The target is a bacterial BrnT family toxin: MEFEWDNAKEGANRKKHGIDFQTAAKVFLDPFAIEFDDLDTTGELRINMIGLVDGRMLFVTYTMRGETVRIISARGAEPHEKRKYHET

The starting binder is an antibody Fv: VH: QVQLVQSGAEVKKPGASVKVSCKAFGYTFTDYLIHWVRQAPGQGLEWVGWIHPKDGLTNYAQKFQGRVTMTRDTSISTAYMELSRLRSDDTAVYYCARSKLVLRSLDIWGQGTMVTVSS VL: DIQMTQSPSSVSASVGDRVTIACRASESVLYRLNWYQQRPGKAPQLLIYAATNLQSGVPSRFSGSGSGTDFTLTINSLQPEDFATYYCQQNNSRHYTFGGGTKLEIK

Folding the sequences together gives this model.
């Protein structure tokens, strides 16, 4: 599976959240990761993913471009998001 | 070259247990999940669960929780599914199949193992 | 668990026909929908993954479309070897589920 992203968005994300998108892509390796539509559906369809990367739970937003995953943003999961992961 | 080879057919009585093996060839066993899927005669496919061979984590369908145990032996690239307290409606062909962690589609299947449960 | 409903349960068609098979999920499975072919007496084989992607080695007459809850498998120019049962399967939730299957019979 191939990953892509906008370099400027990755830079801003790394500055704001301390997470680069190469690390965020590892969320796809969590077999228990959960996914759901982004509530904001204006424009391009976005998918939210909650999963573990090296013991840390991340919230990653992406879209599909054919067979390529385009990462849009990544941050640490919030407590209610961690509860959603464990509840499921 | 990539293939999954399963153990032979089994005939069991109600109340017994069965353990089916699934040996992987031609790929790195610990990089893929192993799923078990069964098919009763003339019926559709039913997902039983998966095991992650790298760490032994498992995930079972609710229907089988408490009766199924999935294990593996990474030294011989082999996964196992054990189903206990068998009843006649467990009669089925049991398939193993692998998936990547990312896409999770079942891209390589074993040949199936017929398990017959009869009095 | 997410219920997967396939229609029709069986279909008869001639070589060269275009056939469509529908799959509906009880709640959104996003793009995480796969199609399998099972020939009589054989293990299933993956045809389509992530709703629209053709598995390596699958003929281009097969295609998948849809997202969310409504999905379609299309076979263009049906061939004799396409006589089989077809299953959809979602892998969006932690508990995977299959549709009931569609048996394709060649007239």
């Amino acid at each position: 599976m191939e990953f892509e992203w906008d370099n400027a968005k990755e830079g801003a994300n790394r500055k704001k959240h301390g997470i680069d998108f190469q690390t965020a892509a590892k969320v796809f390796l969590d077999p228990f990761a959960i996914e759901f539509d982004d509530l904001d559906t204006t424009g391009e369809l976005r998918i939210n993913m909650i999963g573990l990367v090296d013991g840390r739970m991340l919230f990653v937003t992406y879209t599909m471009r054919g067979e390529t995953v385009r990462i849009i943003s990544a941050r640490g999961a919030e407590p209610h998001e961690k509860r959603k992961y464990h509840e499921t | 070259q990539v293939q999954l080879v399963q153990s032979g057919a089994e005939v069991k009585k109600p109340g017994a247990s069965v353990k089916v093996s699934c040996k992987a060839f031609g790929y790195t066993f610990t990089d893929y999940l192993i799923h078990w899927v069964r098919q009763a005669p003339g019926q559709g496919l039913e997902w039983v669960g998966w095991i992650h061979p790298k760490d032994g984590l498992t995930n079972y369908a609710q229907k089988f929780q408490g009766r199924v145990t999935m294990t593996r032996d990474t030294s011989i690239s082999t996964a196992y599914m054990e189903l206990s307290r068998l009843r006649s409606d467990d009669t089925a062909v049991y398939y193993c199949a692998r998936s990547k962690l990312v896409l999770r589609s079942l891209d390589i299947w074993g040949q199936g193992t017929m398990v017959t449960v009869s009095s | 668990d997410i219920q997967m409903t396939q229609s029709p349960s069986s279909v008869s068609a001639s070589v060269g026909d275009r056939v469509t098979i529908a799959c509906r999920a009880s709640e959104s499975v996003l793009y995480r929908l796969n199609w399998y072919q099972q020939r009589p007496g054989k293990a299933p084989q993956l045809l389509i993954y992530a709703a629209t992607n053709l598995q390596s080695g699958v003929p281009s007459r097969f295609s998948g479309s849809g997202s969310g809850t409504d999905f379609t498998l299309t076979i263009n120019s049906l061939q004799p070897e396409d006589f089989a049962t077809y299953y959809c399967q979602q892998n969006n939730s932690r508990h995977y589920t299959f549709g009931g299957g569609t048996k394709l019979e060649i007239k």

The site spans target strand residues F3, I34 to D37, I47, M49, Y62 and M64, helix residues F28, L29 and Y85, and loop residues M1, P31 to A33, E67 and T88. Much of this surface is hydrophobic, with acidic side chains at E35, D37 and E67.

Nothing here is measured in a lab: the structures are predictions, and each effect is judged by how a model rates the interface. HC and LC mark the binder's heavy and light chains, each numbered sequentially rather than by an antibody scheme.

The first design carries LC Y96→W in CDR-L3, and the modelled interface improves. Neither the tyrosine nor the tryptophan keeps a steady contact with the target, and elsewhere LC R32 stops packing against target E35. The larger ring might help support the neighbouring loops, but the contacts don't explain the gain. This becomes the working design, the base for further mutations.

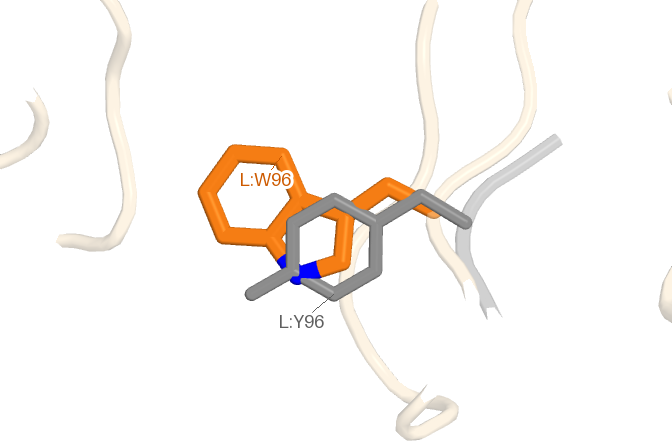
LC Y96→W, with the old side chain gray and the new one orange; target residues are blue in close-ups, but none is near enough to appear here. Here and below, any dashes link polar atoms that lie close in one sampled model; the text follows the consensus of the predictions, so the two can differ.

With HC R104→H in CDR-H3, the modelled interface deteriorates sharply. In the working design this arginine forms a salt bridge with target E35. Histidine is shorter and mostly uncharged at neutral pH, and it finds no lasting partner on the target. LC R32 regains its packing on target E35, which apparently cannot make up for the lost charge pair. The arginine stays.

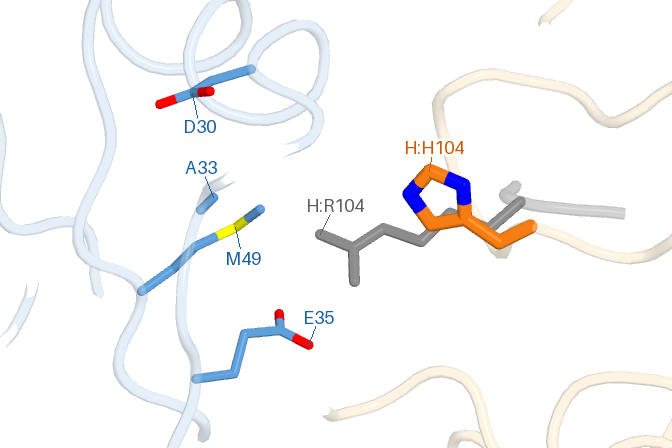
HC R104→H beside target D30, A33, E35 and M49.

LC Y31→E, in CDR-L1, makes the modelled interface much worse. The tyrosine lies against target I47, Y62 and M64 and hydrogen bonds to Y62. With glutamate, the model cannot place the binder reliably, so there are no new contacts to interpret. A likely reason is that a charged carboxylate is costly to bury on a largely hydrophobic patch that suits an aromatic ring. The mutation is dropped.

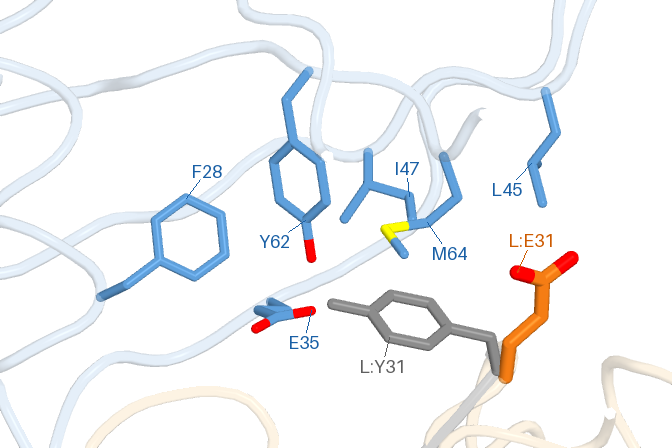
LC Y31→E laid onto the earlier design's pose, among target residues including I47, Y62 and M64.

The next design pairs LC Y31→F/R94→Y, and the modelled interface deteriorates severely. Phenylalanine keeps the ring at LC 31 but lacks the hydroxyl for hydrogen bonding to target Y62. In CDR-L3, the original LC R94 hydrogen bonds to the backbone of target F32 and Y85, also bonds to T88, and rests against F32 and T88. The double mutant has no dependable pose, and this design alone cannot divide the blame. Neither mutation is kept.

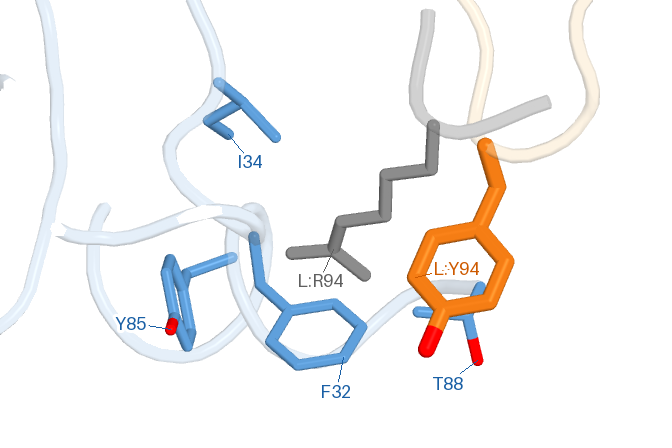
LC R94→Y with target F32, I34, Y85 and T88.

LC N92→L, also in CDR-L3, improves the modelled interface. The asparagine only grazes target E35, whereas the leucine packs against it. Leucine next to an acid may look odd, but glutamate has two methylene groups beneath its charged tip. Covering that stem plausibly adds nonpolar contact while leaving the carboxylate available for a salt bridge. The leucine joins LC W96 in the working design.

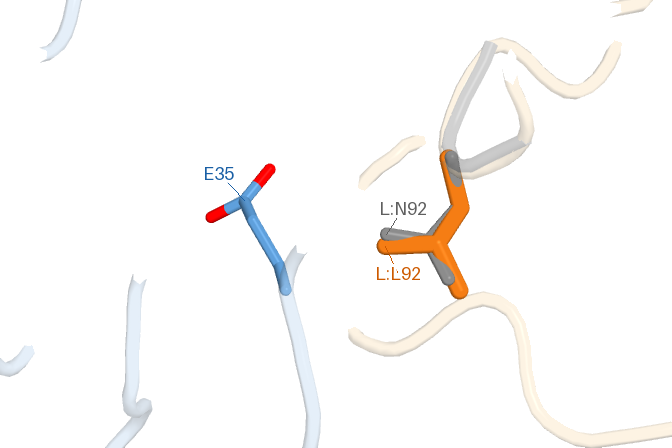
LC N92→L next to target E35.

When LC R94→Y is made alone, the modelled interface deteriorates heavily. In the working design the arginine hydrogen bonds to the backbone of target F32, Y85 and T88; with tyrosine, no trustworthy pose emerges. A guanidinium group can donate to several carbonyls at once, which a single hydroxyl on a rigid ring probably cannot imitate. This mutation is therefore enough for a large loss, leaving the separate effect of LC Y31→F unknown. The arginine is retained.

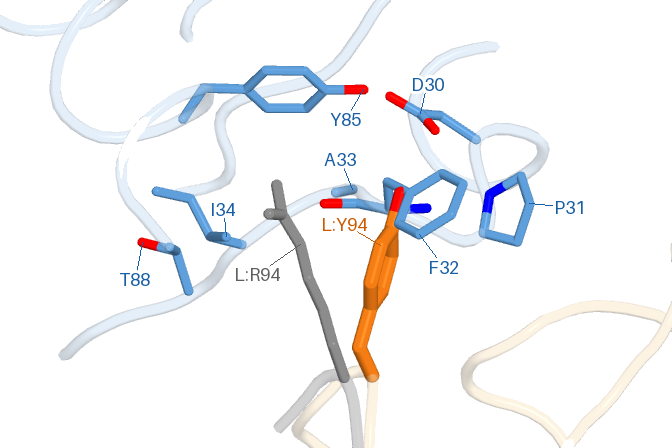
LC R94→Y laid onto the earlier design's pose, near target residues including F32, Y85 and T88.

Over in CDR-H2, HC W50→M causes the modelled interface to deteriorate. Tryptophan covers both target P31 and F32, while methionine reaches only P31. Elsewhere, LC R32 picks up packing on target E35. Proline and phenylalanine both sit well against a broad aromatic face, so the loss suggests that shape and area matter here as well as hydrophobicity. The working design keeps its tryptophan.

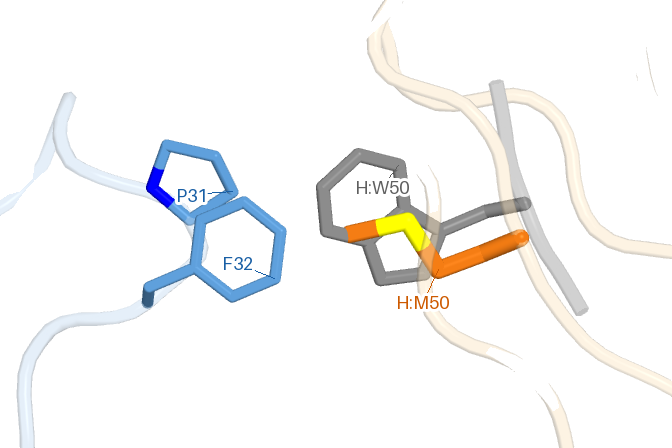
HC W50→M with target P31 and F32.

LC R94→S gives a far poorer modelled interface. The arginine's hold on target F32, Y85 and T88 gives way to a complex the model cannot settle with confidence. Serine is polar, but probably too short to span those backbone groups. Since a small residue fares badly too, bulk alone is unlikely to be the problem at this position. The serine is discarded.

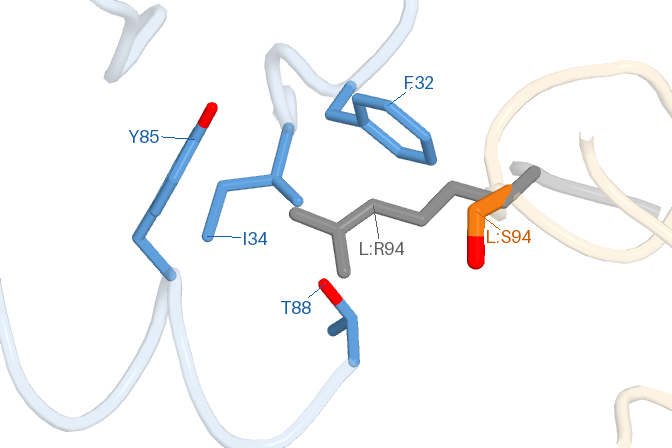
LC R94→S near target F32, I34, Y85 and T88.

With HC V102→I in CDR-H3, the modelled interface is essentially unchanged. Valine touches target F3 and F28, and isoleucine keeps both while reaching M1 and L29 as well. Either branched hydrophobic residue seems to suit this patch, and touching more residues does not automatically make a better design. Valine remains in place.

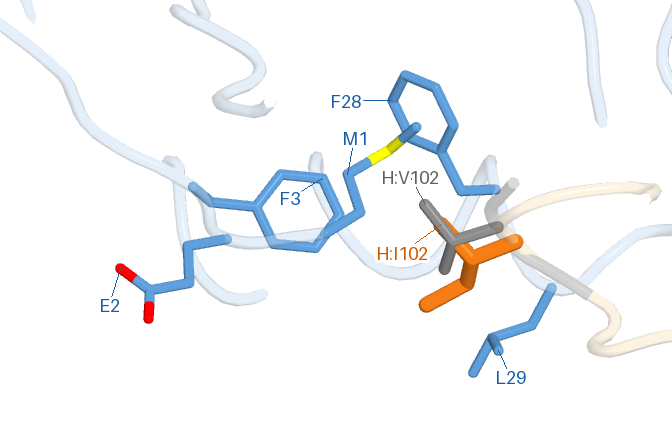
HC V102→I among target M1, E2, F3, F28 and L29.

The combination LC N53→T/N91→A improves the modelled interface. At LC 53, in CDR-L2, threonine packs against target E67 as asparagine does. At LC 91, in CDR-L3, neither residue has a persistent target contact. Elsewhere, HC L101 gains packing on target P31, and LC Y49 loses a hydrogen bond to target E67. A small resettling of the loops is possible, but the contacts give no clear explanation, and neither mutation can be credited alone. Both enter the working design.

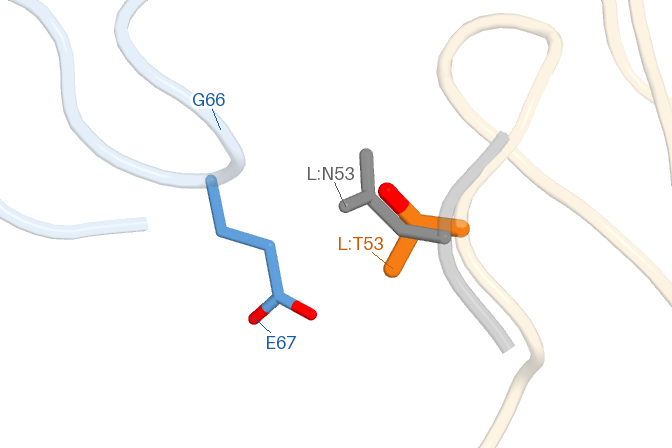
LC N53→T beside target G66 and E67.

HC T58→D, in CDR-H2, leaves the modelled interface about where it was. Threonine and aspartate both merely brush target F32. The position appears peripheral enough that a new negative charge neither finds a partner nor gets in the way. The mutation is not carried forward.

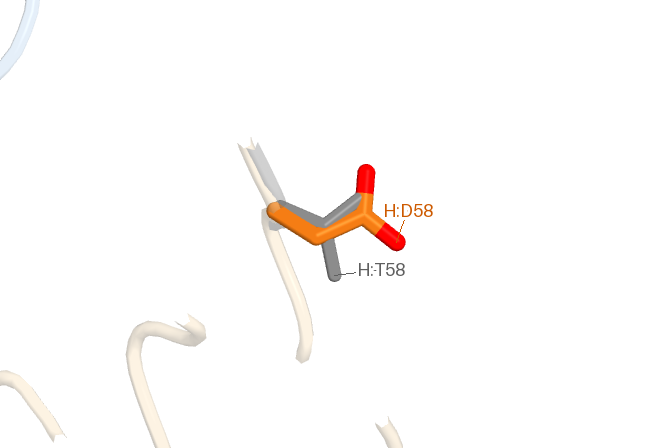
HC T58→D, with no target residue close enough to be drawn.

In CDR-L1, LC Y31→I/R32→Y makes the modelled interface deteriorate. Isoleucine at LC 31 still contacts target I47 and M64, but loses both the packing and the hydrogen bond with Y62. Tyrosine at LC 32 trades the arginine's salt bridge with target E35 for packing on E35 and hydrogen bonds to E35 and Y62. Meanwhile HC L103 gains contact with target M64, and LC L30 loses contact with target I47. The new interactions apparently fall short of the old ones, though the cost cannot be assigned to either mutation. The pair is set aside.

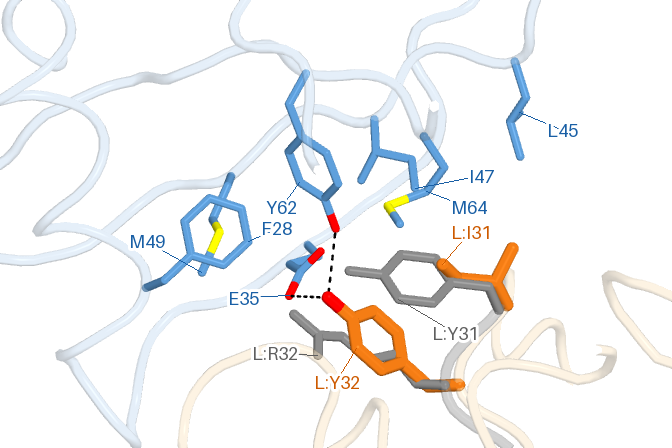
LC Y31→I/R32→Y with target residues including E35, I47, Y62 and M64.

With LC R94→M, the modelled interface deteriorates steeply. Methionine preserves the arginine's packing against target F32 and T88, but makes none of its hydrogen bonds to the backbone of F32, Y85 and T88. Because the packing survives and the design still suffers, the arginine's charged, hydrogen-bonding head looks like the part that matters. The working design is unchanged.

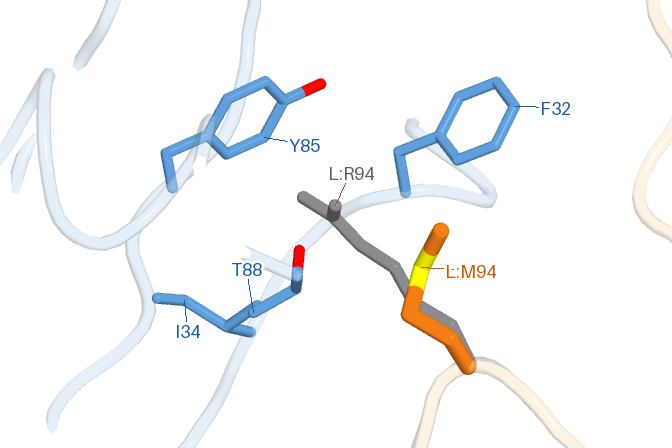
LC R94→M alongside target F32, I34, Y85 and T88.

LC R94→F brings a large deterioration in the modelled interface. The ring packs against target F32 and T88 and adds I34, but the backbone hydrogen bonds are gone, and HC N59 loses its contact with target F32. Extra nonpolar contact seems a poor exchange for satisfying those backbone groups, so this mutation is left out as well.

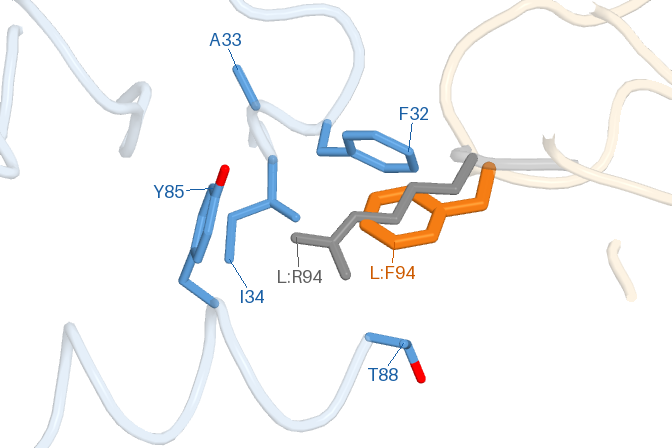
LC R94→F with target F32, A33, I34, Y85 and T88.

For LC T53→H, the modelled interface holds about level. Threonine contacts target E67; histidine keeps that contact, packs against target G66 and hydrogen bonds to its backbone. A bond at the rim of the site may gain little over the bonds to water that it replaces. Threonine stays.

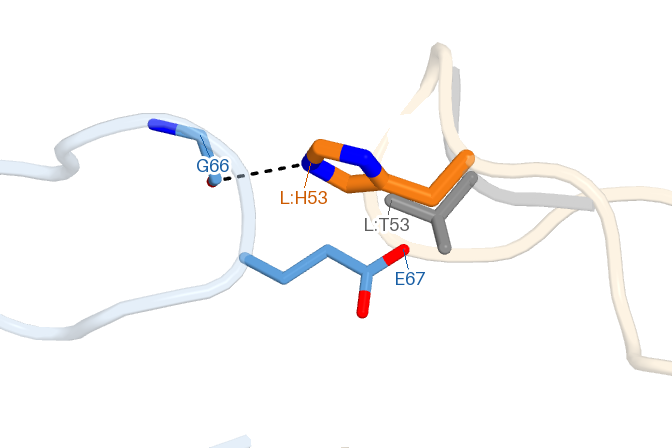
LC T53→H next to target G66 and E67.

The best design overall carries LC N53→T/N91→A/N92→L/Y96→W with the HC unchanged. Its modelled interface is greatly improved over the start and is predicted with confidence.

Its sequence is: VH: QVQLVQSGAEVKKPGASVKVSCKAFGYTFTDYLIHWVRQAPGQGLEWVGWIHPKDGLTNYAQKFQGRVTMTRDTSISTAYMELSRLRSDDTAVYYCARSKLVLRSLDIWGQGTMVTVSS VL: DIQMTQSPSSVSASVGDRVTIACRASESVLYRLNWYQQRPGKAPQLLIYAATTLQSGVPSRFSGSGSGTDFTLTINSLQPEDFATYYCQQALSRHWTFGGGTKLEIK

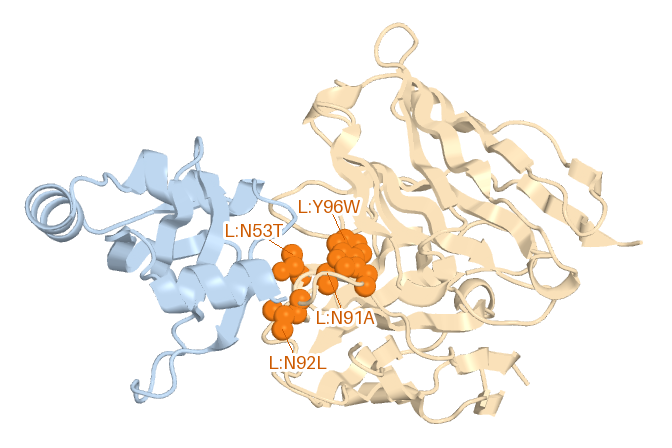
The whole final complex, with the target pale blue, the binder pale orange and the side chains that differ from the start as orange spheres.

For this target, the predictions favor a few precise polar anchors surrounded by hydrophobic packing. They want arginine at LC 94 to bond to the backbone of target F32, Y85 and T88, and tyrosine at LC 31 over target I47, Y62 and M64. Around target E35 they favor arginine at HC 104 for a salt bridge and leucine at LC 92 for packing. LC R32 also pairs with that glutamate, although no design tests it alone.

On the hydrophobic side, they favor the broad ring of HC W50 across target P31 and F32, and accept valine or isoleucine at HC 102 against target F3 and F28. LC W96 and the LC T53/A91 pair are also preferred, for reasons the contacts leave open, while aspartate at HC 58 and histidine at LC 53 are merely tolerated.

The predictions argue against an acid at LC 31, histidine at HC 104, methionine at HC 50, the LC I31/Y32 pair and every replacement tried at LC 94. Extra packing is not expected to pay when it costs one of the polar anchors.